Interviewer: Which surface does this binder cover?

Designer: A patch made mostly of loops, with exposed aromatic and aliphatic side chains, on a bacterial polymerase nucleotidyl transferase domain-containing protein. The binder is a helical minibinder of 80 residues. All structures and binding effects here are computed predictions, not experimental measurements.

Interviewer: The target sequence is: MPVPSLPSFAITWPNRQTVDEAVRRWAAELVRKHPVPRILAIGYFGSYARGDWGFGSDVDLLVIVEDDPTPFIERAVRYQTLSLPVPADLFVYTRDEWQAIQEQPSGRHIAREVVWVWPAGNGGSIQTSPAT

The starting binder is: SEEDRIKKGKAAFLFFLEAKAILLDIIDNGGDEEEFKKEFDKLMEEYKKEFGDDEEFVNFMKKIKKDFLKALKYILKQQQ

Structure prediction before any mutation:
């Protein structure tokens, strides 16, 4: 008796490699589209950075800008994430704000696990640089 | 069960893709928030037929609605 088999790829939430590649492409495009405020670094953290993502997981995105007088709560909507294959939570900090939150335990945790994807050539899984 | 988890994961991914298609179509054709809510709610009701009692799945759909409405509001303001 034949039993139809379902392709396994048709039932999988996007894996880490898929999301990493999409975020890198998204980051490069974001910088081209938004010359002001000047973007210093882009990365992701959370479950996709740690490798413990699951079904329904979003990607936690981090954008560091040189300066931005816009209130924090209003910044993220400016940057569209619709090209990404999963839902996204986007956080935009100025350089000074990012430095300040790294003085707190929660900010140090993020800094330890973040995968920086822009500028191009950042290949490490966790880095605290390089917004210089 | 593992079978139920796989089924739910597939459904969640398909829902996200379909929801994004609705949003992009609205943006491309100059629709508004009311049209988006109407189409999104139709999709949500379709999935509630199987997943309406799954609180996690319903909350996932509501989160997507909220996020996509926020994005649409911003895009519509930029077109003025």
């Amino acid at each position: 008796m034949p039993v139809p088999s379902l392709p396994s790829f048709a039932i999988t939430w996007p894996n880490r490699q898929t999301v990493d590649e999409a975020v890198r492409r998204w980051a490069a495009e974001l910088v081209r589209k938004h010359p002001v405020p000047r973007i210093l670094a882009i990365g992701y953290f959370g479950s996709y950075a740690r490798g413990d993502w699951g079904f329904g997981s979003d990607v936690d995105l981090l954008v560091i800008v040189e300066d931005d007088p816009t209130p924090f709560i209003e910044r993220a909507v400016r940057y569209q994430t619709l090209s990404l294959p999963v839902p996204a939570d986007l956080f935009v900090y100025t350089r000074d704000e990012w430095q300040a939150i790294q003085e707190q335990p929660s900010g140090r945790h993020i800094a330890r696990e973040v995968v920086w994807v822009w500028p191009a050539g950042n290949g490490g899984s966790i880095q605290t640089s390089p917004a210089t | 069960s593992e079978e139920d988890r796989i089924k739910k994961g597939k459904a969640a991914f398909l829902f996200f893709l379909e929801a994004k298609a609705i949003l992009l179509d609205i943006i491309d054709n100059g629709g508004d928030e009311e049209e988006f809510k109407k189409e999104f709610d139709k999709l949500m009701e379709e999935y509630k037929k199987e997943f309406g009692d799954d609180e996690e799945f319903v909350n996932f759909m509501k989160k997507i609605k909220k996020d996509f409405l926020k994005a649409l509001k911003y895009i519509l303001k930029q077109q003025q």

Each step is compared with the reference, the best design so far. What do the binder substitutions R5L and F60Y do?

Designer: The variant scores below the start. R5, in helix 1, lies against target F55, and F60, in helix 3, against target W13. Leucine shortens one side chain and tyrosine adds a hydroxyl to the other. The variant cannot be placed reliably, and either change could be responsible.

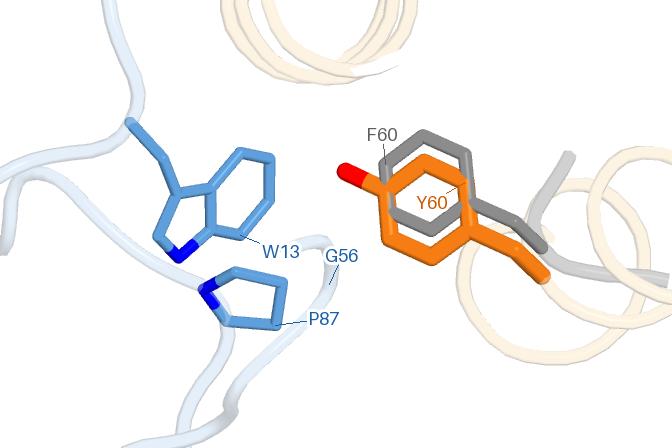
F60Y beside target W13, G56 and P87, with the old side chain gray, the new one orange and the target's residues blue. Dashes in these pictures mark polar contacts in a single prediction; only those that persist from model to model count as bonds in the text.

Interviewer: And A12M with F13D?

Designer: Predicted binding is reduced, and the binding mode is uncertain. In helix 1, A12 only grazes target W13, while F13 rests on target W13 and P14. Aspartate probably suits those nonpolar rings poorly, and methionine may crowd them.

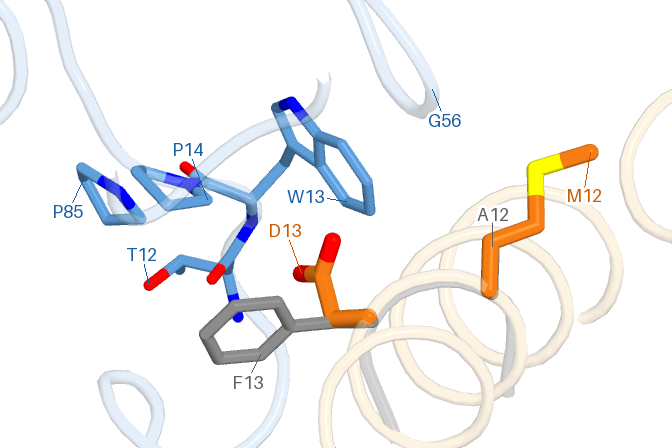
F13D and A12M, overlaid on the reference pose, near target W13 and P14.

Interviewer: What about F13Y, F16V and F60Y?

Designer: That is inferior by the score, with no dependable placement. Both new hydroxyls go on rings that contact target W13 in the reference, and valine may be too short to cover target V86 and P87 as F16 does.

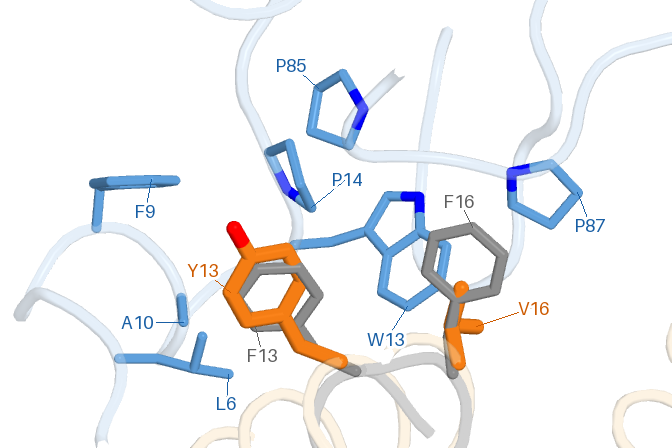
F13Y and F16V with target W13, P14, P85 and P87.

Interviewer: How do L24E, E50D and Y74E fare?

Designer: The variant is expected to be a weaker binder. L24 in helix 1 brushes target L82, E50 in helix 2 has no lasting contact, and Y74 in helix 3 leans on target V77 and R78. Losing that tyrosine's broad face is a plausible cost, though the new contacts are unclear.

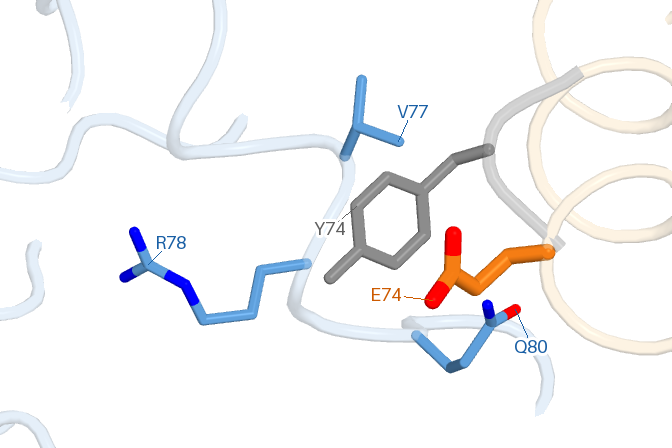
Y74E beside target V77, R78 and Q80.

Interviewer: What happens with G9M, I22M and D28E?

Designer: It scores far above the start and becomes the reference. All three substitutions lie in helix 1. Glycine hardly reaches target W13 and F55, whereas M9 lays a flexible, nonpolar chain against F55. Binder A12 now settles against both rings, and binder K10 against target T12. Positions 22 and 28 remain outside the interface, so M9 is the likeliest contributor, although it is not tested alone.

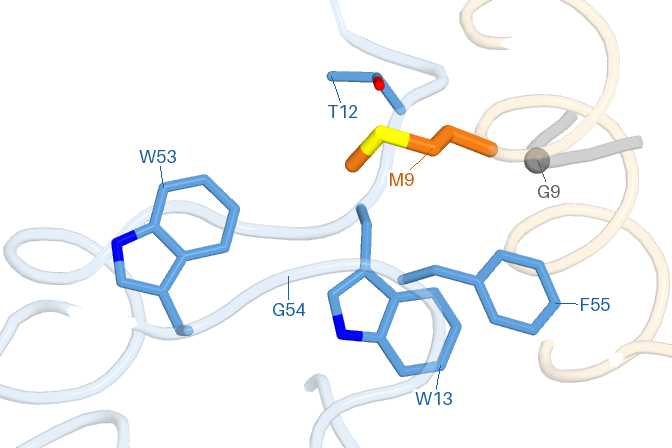
G9M among target W13, G54 and F55.

Interviewer: And F13L with L17F?

Designer: Predicted binding is greatly reduced. F13 spans target I11 through P14, but leucine keeps only W13 and P14. Position 17, a helical turn away, trades target V3 for L6 and P85. Binder A12 and F16 also lose target W13, and binder K10 loses target T12, suggesting a general loosening along that loop.

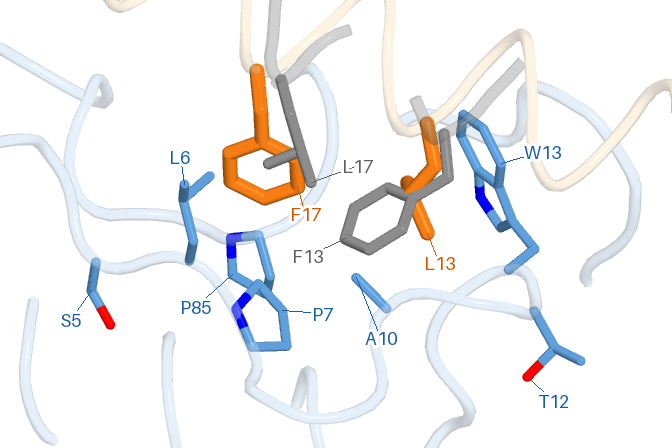
F13L and L17F with target L6, T12, W13 and P85.

Interviewer: What do I6E and I26V give?

Designer: Predicted binding is improved, and both substitutions are carried forward. Neither of these helix 1 positions engages the target consistently before or after, so the contacts do not explain the gain.

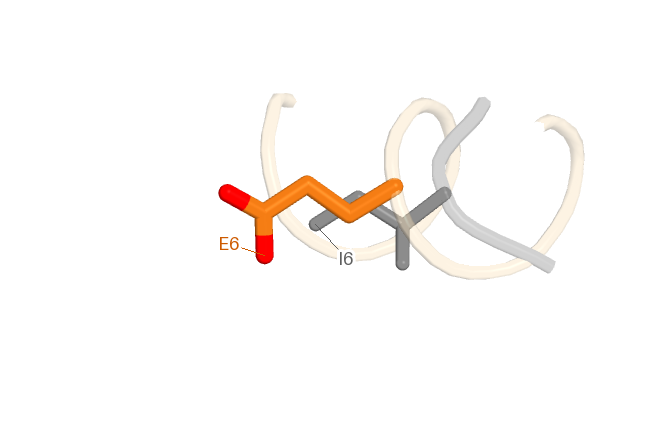
I6E, with no target residue close enough to draw.

Interviewer: How about M9N, A21K and Y74E?

Designer: That scores far below the reference and has no clear docking position. M9 sits against target W13, G54 and F55, which short, polar asparagine probably covers poorly. Y74E also takes away a ring that rests on target V77, while A21 has no regular partner.

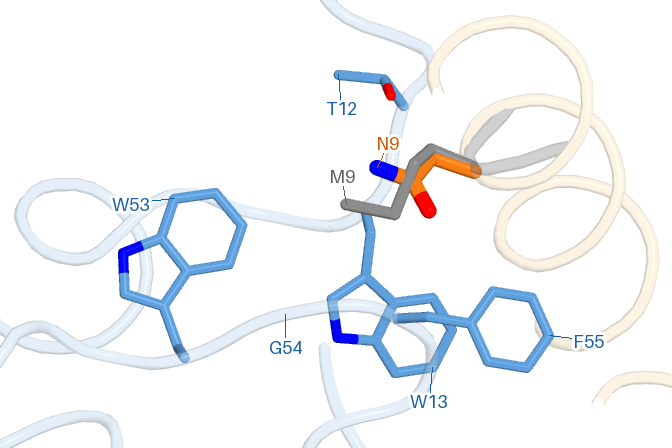
M9N, overlaid on the reference pose, near target W13, G54 and F55.

Interviewer: And F16W with K20Q?

Designer: It is expected to be a much weaker binder, with uncertain geometry. F16 fits against target W13 and P85 through P87, while K20, a turn further along helix 1, donates hydrogen bonds to the backbone of target L82 and L84. Tryptophan may be too bulky, and glutamine lacks lysine's reach and charge.

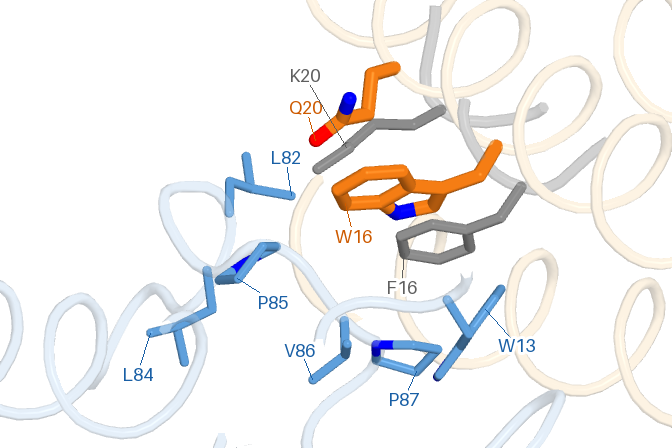
F16W and K20Q with target W13, L82, L84 and P87.

Interviewer: What comes of F13Y and I75V?

Designer: The pair is inferior by the score. Tyrosine keeps the contacts with target I11 through P14, and position 75 in helix 3, previously free, just skims target Q80. Binder F16 loses target P85, which may reflect a subtly poorer fit.

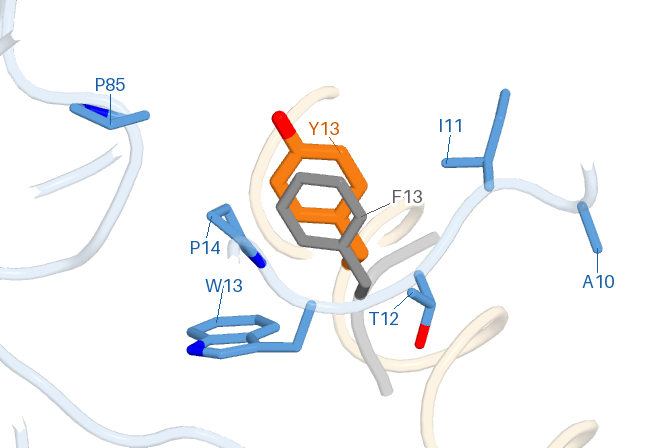
F13Y beside target I11, T12, W13 and P14.

Interviewer: What about R5V, K8Y and E56M?

Designer: Predicted binding is sharply reduced. In this reference R5 has no stable contact, but K8 in helix 1 and E56 in helix 3 both lie against target F55. Charged side chains can pack through their methylene groups, and replacing them may disturb that arrangement, though the new complex is too uncertain to tell.

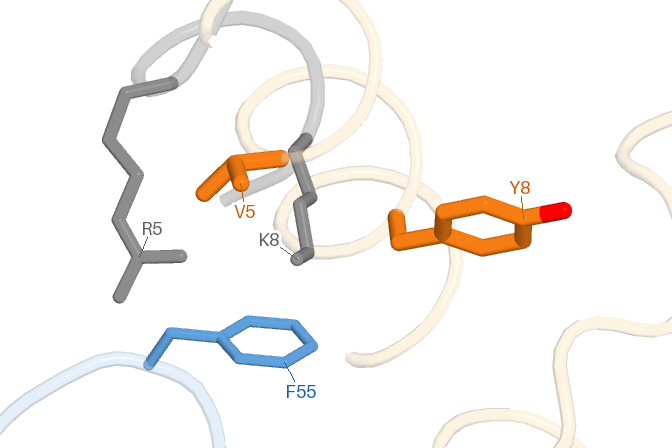
K8Y and R5V near target F55.

Interviewer: And M9I, F16L and F60L?

Designer: The variant scores far below the reference, without a trustworthy pose. All three original residues touch target W13, and M9 and F60 also meet target F55. The replacements are still hydrophobic, so shape and reach appear to matter too.

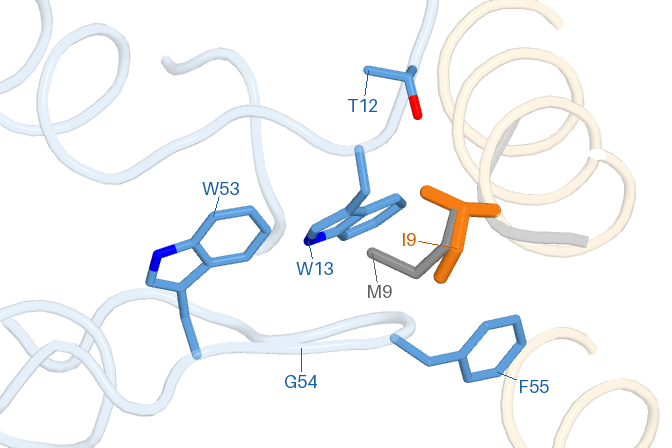
M9I, overlaid on the reference pose, beside target W13 and F55.

Interviewer: How do A12F, F13I and K20M compare?

Designer: They are far inferior by the score, and the placement is unresolved. A12 sits close to target W13 and F55, perhaps leaving no room for a ring. Isoleucine lacks the flat face F13 offers target I11 through P14, and methionine cannot make K20's hydrogen bonds to the target backbone.

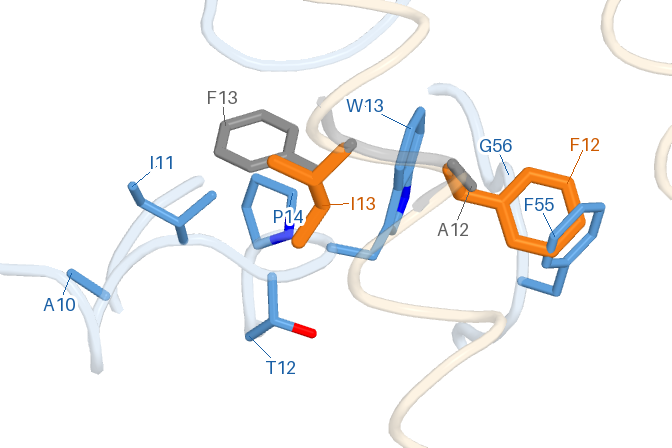
F13I and A12F, overlaid on the reference pose, near target W13, P14 and F55.

Interviewer: What about F60K with I75R?

Designer: Predicted binding is greatly reduced. F60 covers target W13, F55 and G56; lysine instead hydrogen bonds to the G56 backbone, and position 75 gains a hydrogen bond to target Q80. The binder shifts, making some new contacts but losing others, including that of its A12 with target W13. The added polar bonds apparently do not repay the lost aromatic packing.

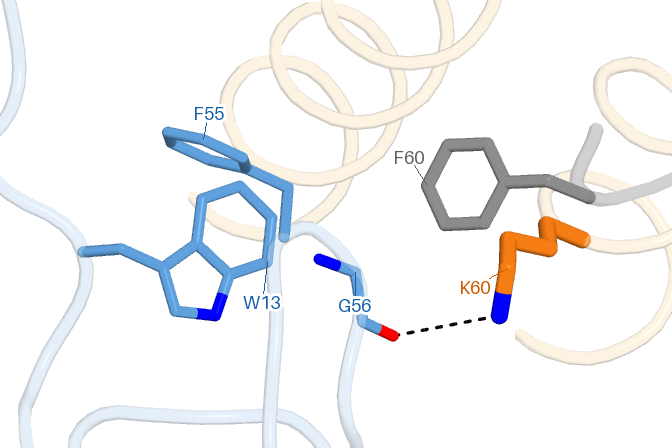
F60K with target W13, F55 and G56.

Interviewer: Where does a step with M9S, L14I and K20F lead?

Designer: It scores far below the reference, and how it sits on the target is unclear. Serine is probably too small and polar to replace M9 against target W13, G54 and F55. Isoleucine changes the branching where L14, in helix 1, meets target I11, and a phenylalanine side chain has no donor for the backbone of target L82 and L84. Any of the three could contribute.

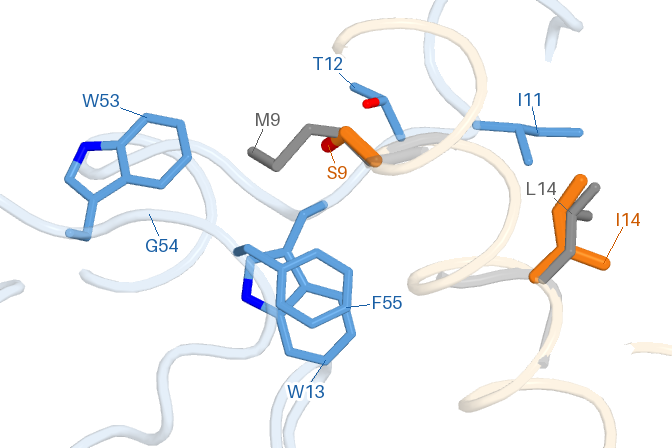
M9S and L14I, overlaid on the reference pose, near target I11, W13, G54 and F55.

Interviewer: And L14F with F60Q?

Designer: This is expected to be a much weaker binder. Position 14 keeps target I11 and adds P7, and binder I75 reaches target Q80. Glutamine touches target G56 and bonds to its backbone but gives up target W13 and F55, while binder F16 also loses W13. Reduced packing on those rings is the probable cost.

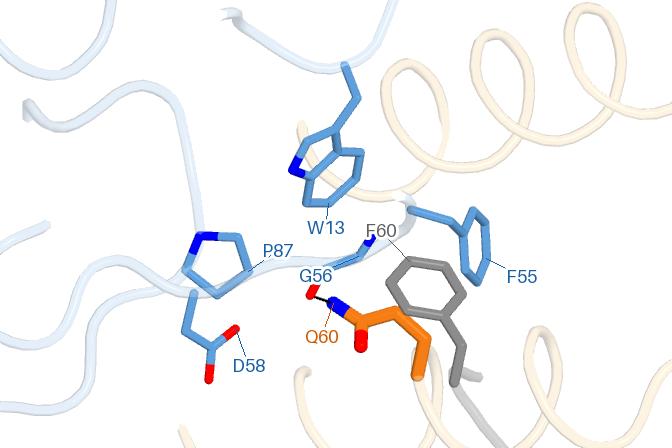
F60Q beside target W13, F55 and G56.

Interviewer: What do M9Q, K10R and E56W do?

Designer: Predicted binding is reduced. Glutamine keeps target F55 but lets go of W13 and G54, and position 10 moves from target T12 to S8 and I11. Tryptophan retains target F55 and adds G56, and binder I75 meets target Q80. However, binder A12 loses both target rings and binder F16 loses target W13, so thinner packing around that tryptophan may outweigh the additions.

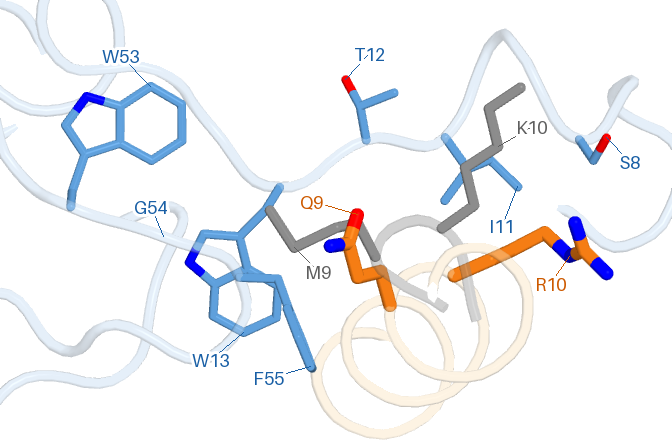
M9Q and K10R with target S8, I11, W13 and F55.

Interviewer: How about M44E, F68L and A71Q?

Designer: The variant is superior by the score and becomes the reference. In helix 3, A71 has no regular target partner, whereas the longer glutamine lies against target L82, and nearby binder I75 gains target Q80. Position 68 only grazes target L82 with either side chain, and position 44 in helix 2 stays outside the interface. The added packing is a plausible explanation, but no substitution is isolated.

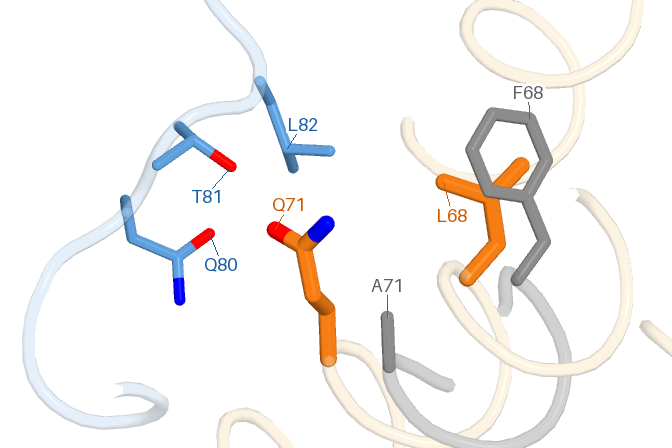
A71Q and F68L near target Q80, T81 and L82.

Interviewer: And M9N, F16Y and K20Y?

Designer: That step scores far below the reference, with no reliable binding mode. Asparagine probably cannot match M9 against target W13 and F55. F16Y adds a hydroxyl among nonpolar target W13, P85, V86 and P87, and K20Y puts a rigid ring where a flexible, charged chain bonds to the backbone of target L82 and L84.

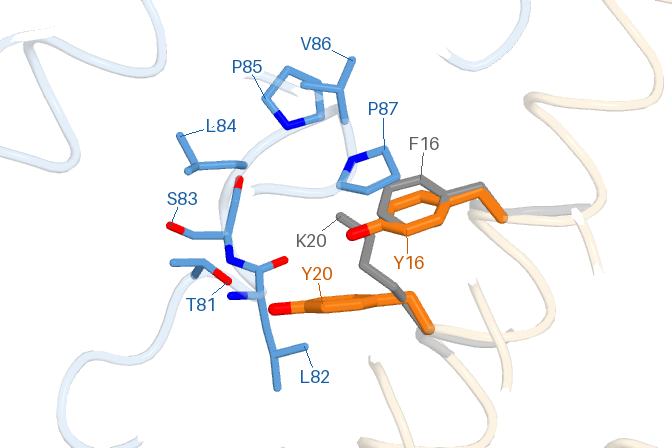
F16Y and K20Y, overlaid on the reference pose, near target L82, L84, P85 and P87.

Interviewer: Which design is best overall?

Designer: The one carrying I6E, G9M, I22M, I26V, D28E, M44E, F68L and A71Q. It scores far above the start, and its interface is predicted with confidence. Its sequence is: SEEDREKKMKAAFLFFLEAKAMLLDVIENGGDEEEFKKEFDKLEEEYKKEFGDDEEFVNFMKKIKKDLLKQLKYILKQQQ

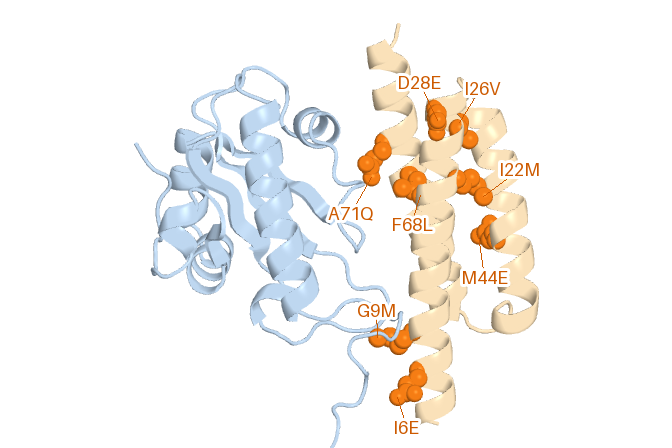
The whole final complex, with the target pale blue, the binder pale orange and the side chains that differ from the start as orange spheres.

Interviewer: What does this target want from a binder?

Designer: The predictions favor close, nonpolar packing around target W13 and F55, with methionine at binder position 9, a small alanine at 12 and phenylalanines at 13, 16 and 60. Binder K8, E56 and F57 also flank target F55. Along the target loop from L82 to P87, they favor the ring of binder F16 and a lysine at 20 that bonds to the backbone. In helix 3 of the best design, K63 forms a salt bridge with target D58, Q71 meets target L82, and Y74 covers target V77 and R78.

They disfavor polar residues at 9 and 60, even where position 60 gains a hydrogen bond, as well as bulk at 12, glutamate at 74 and replacement of K20. Variants that exchange F13, F16 or F60 for aliphatic chains or other rings also score lower. Because the substitutions always come in groups, each of these preferences remains an inference.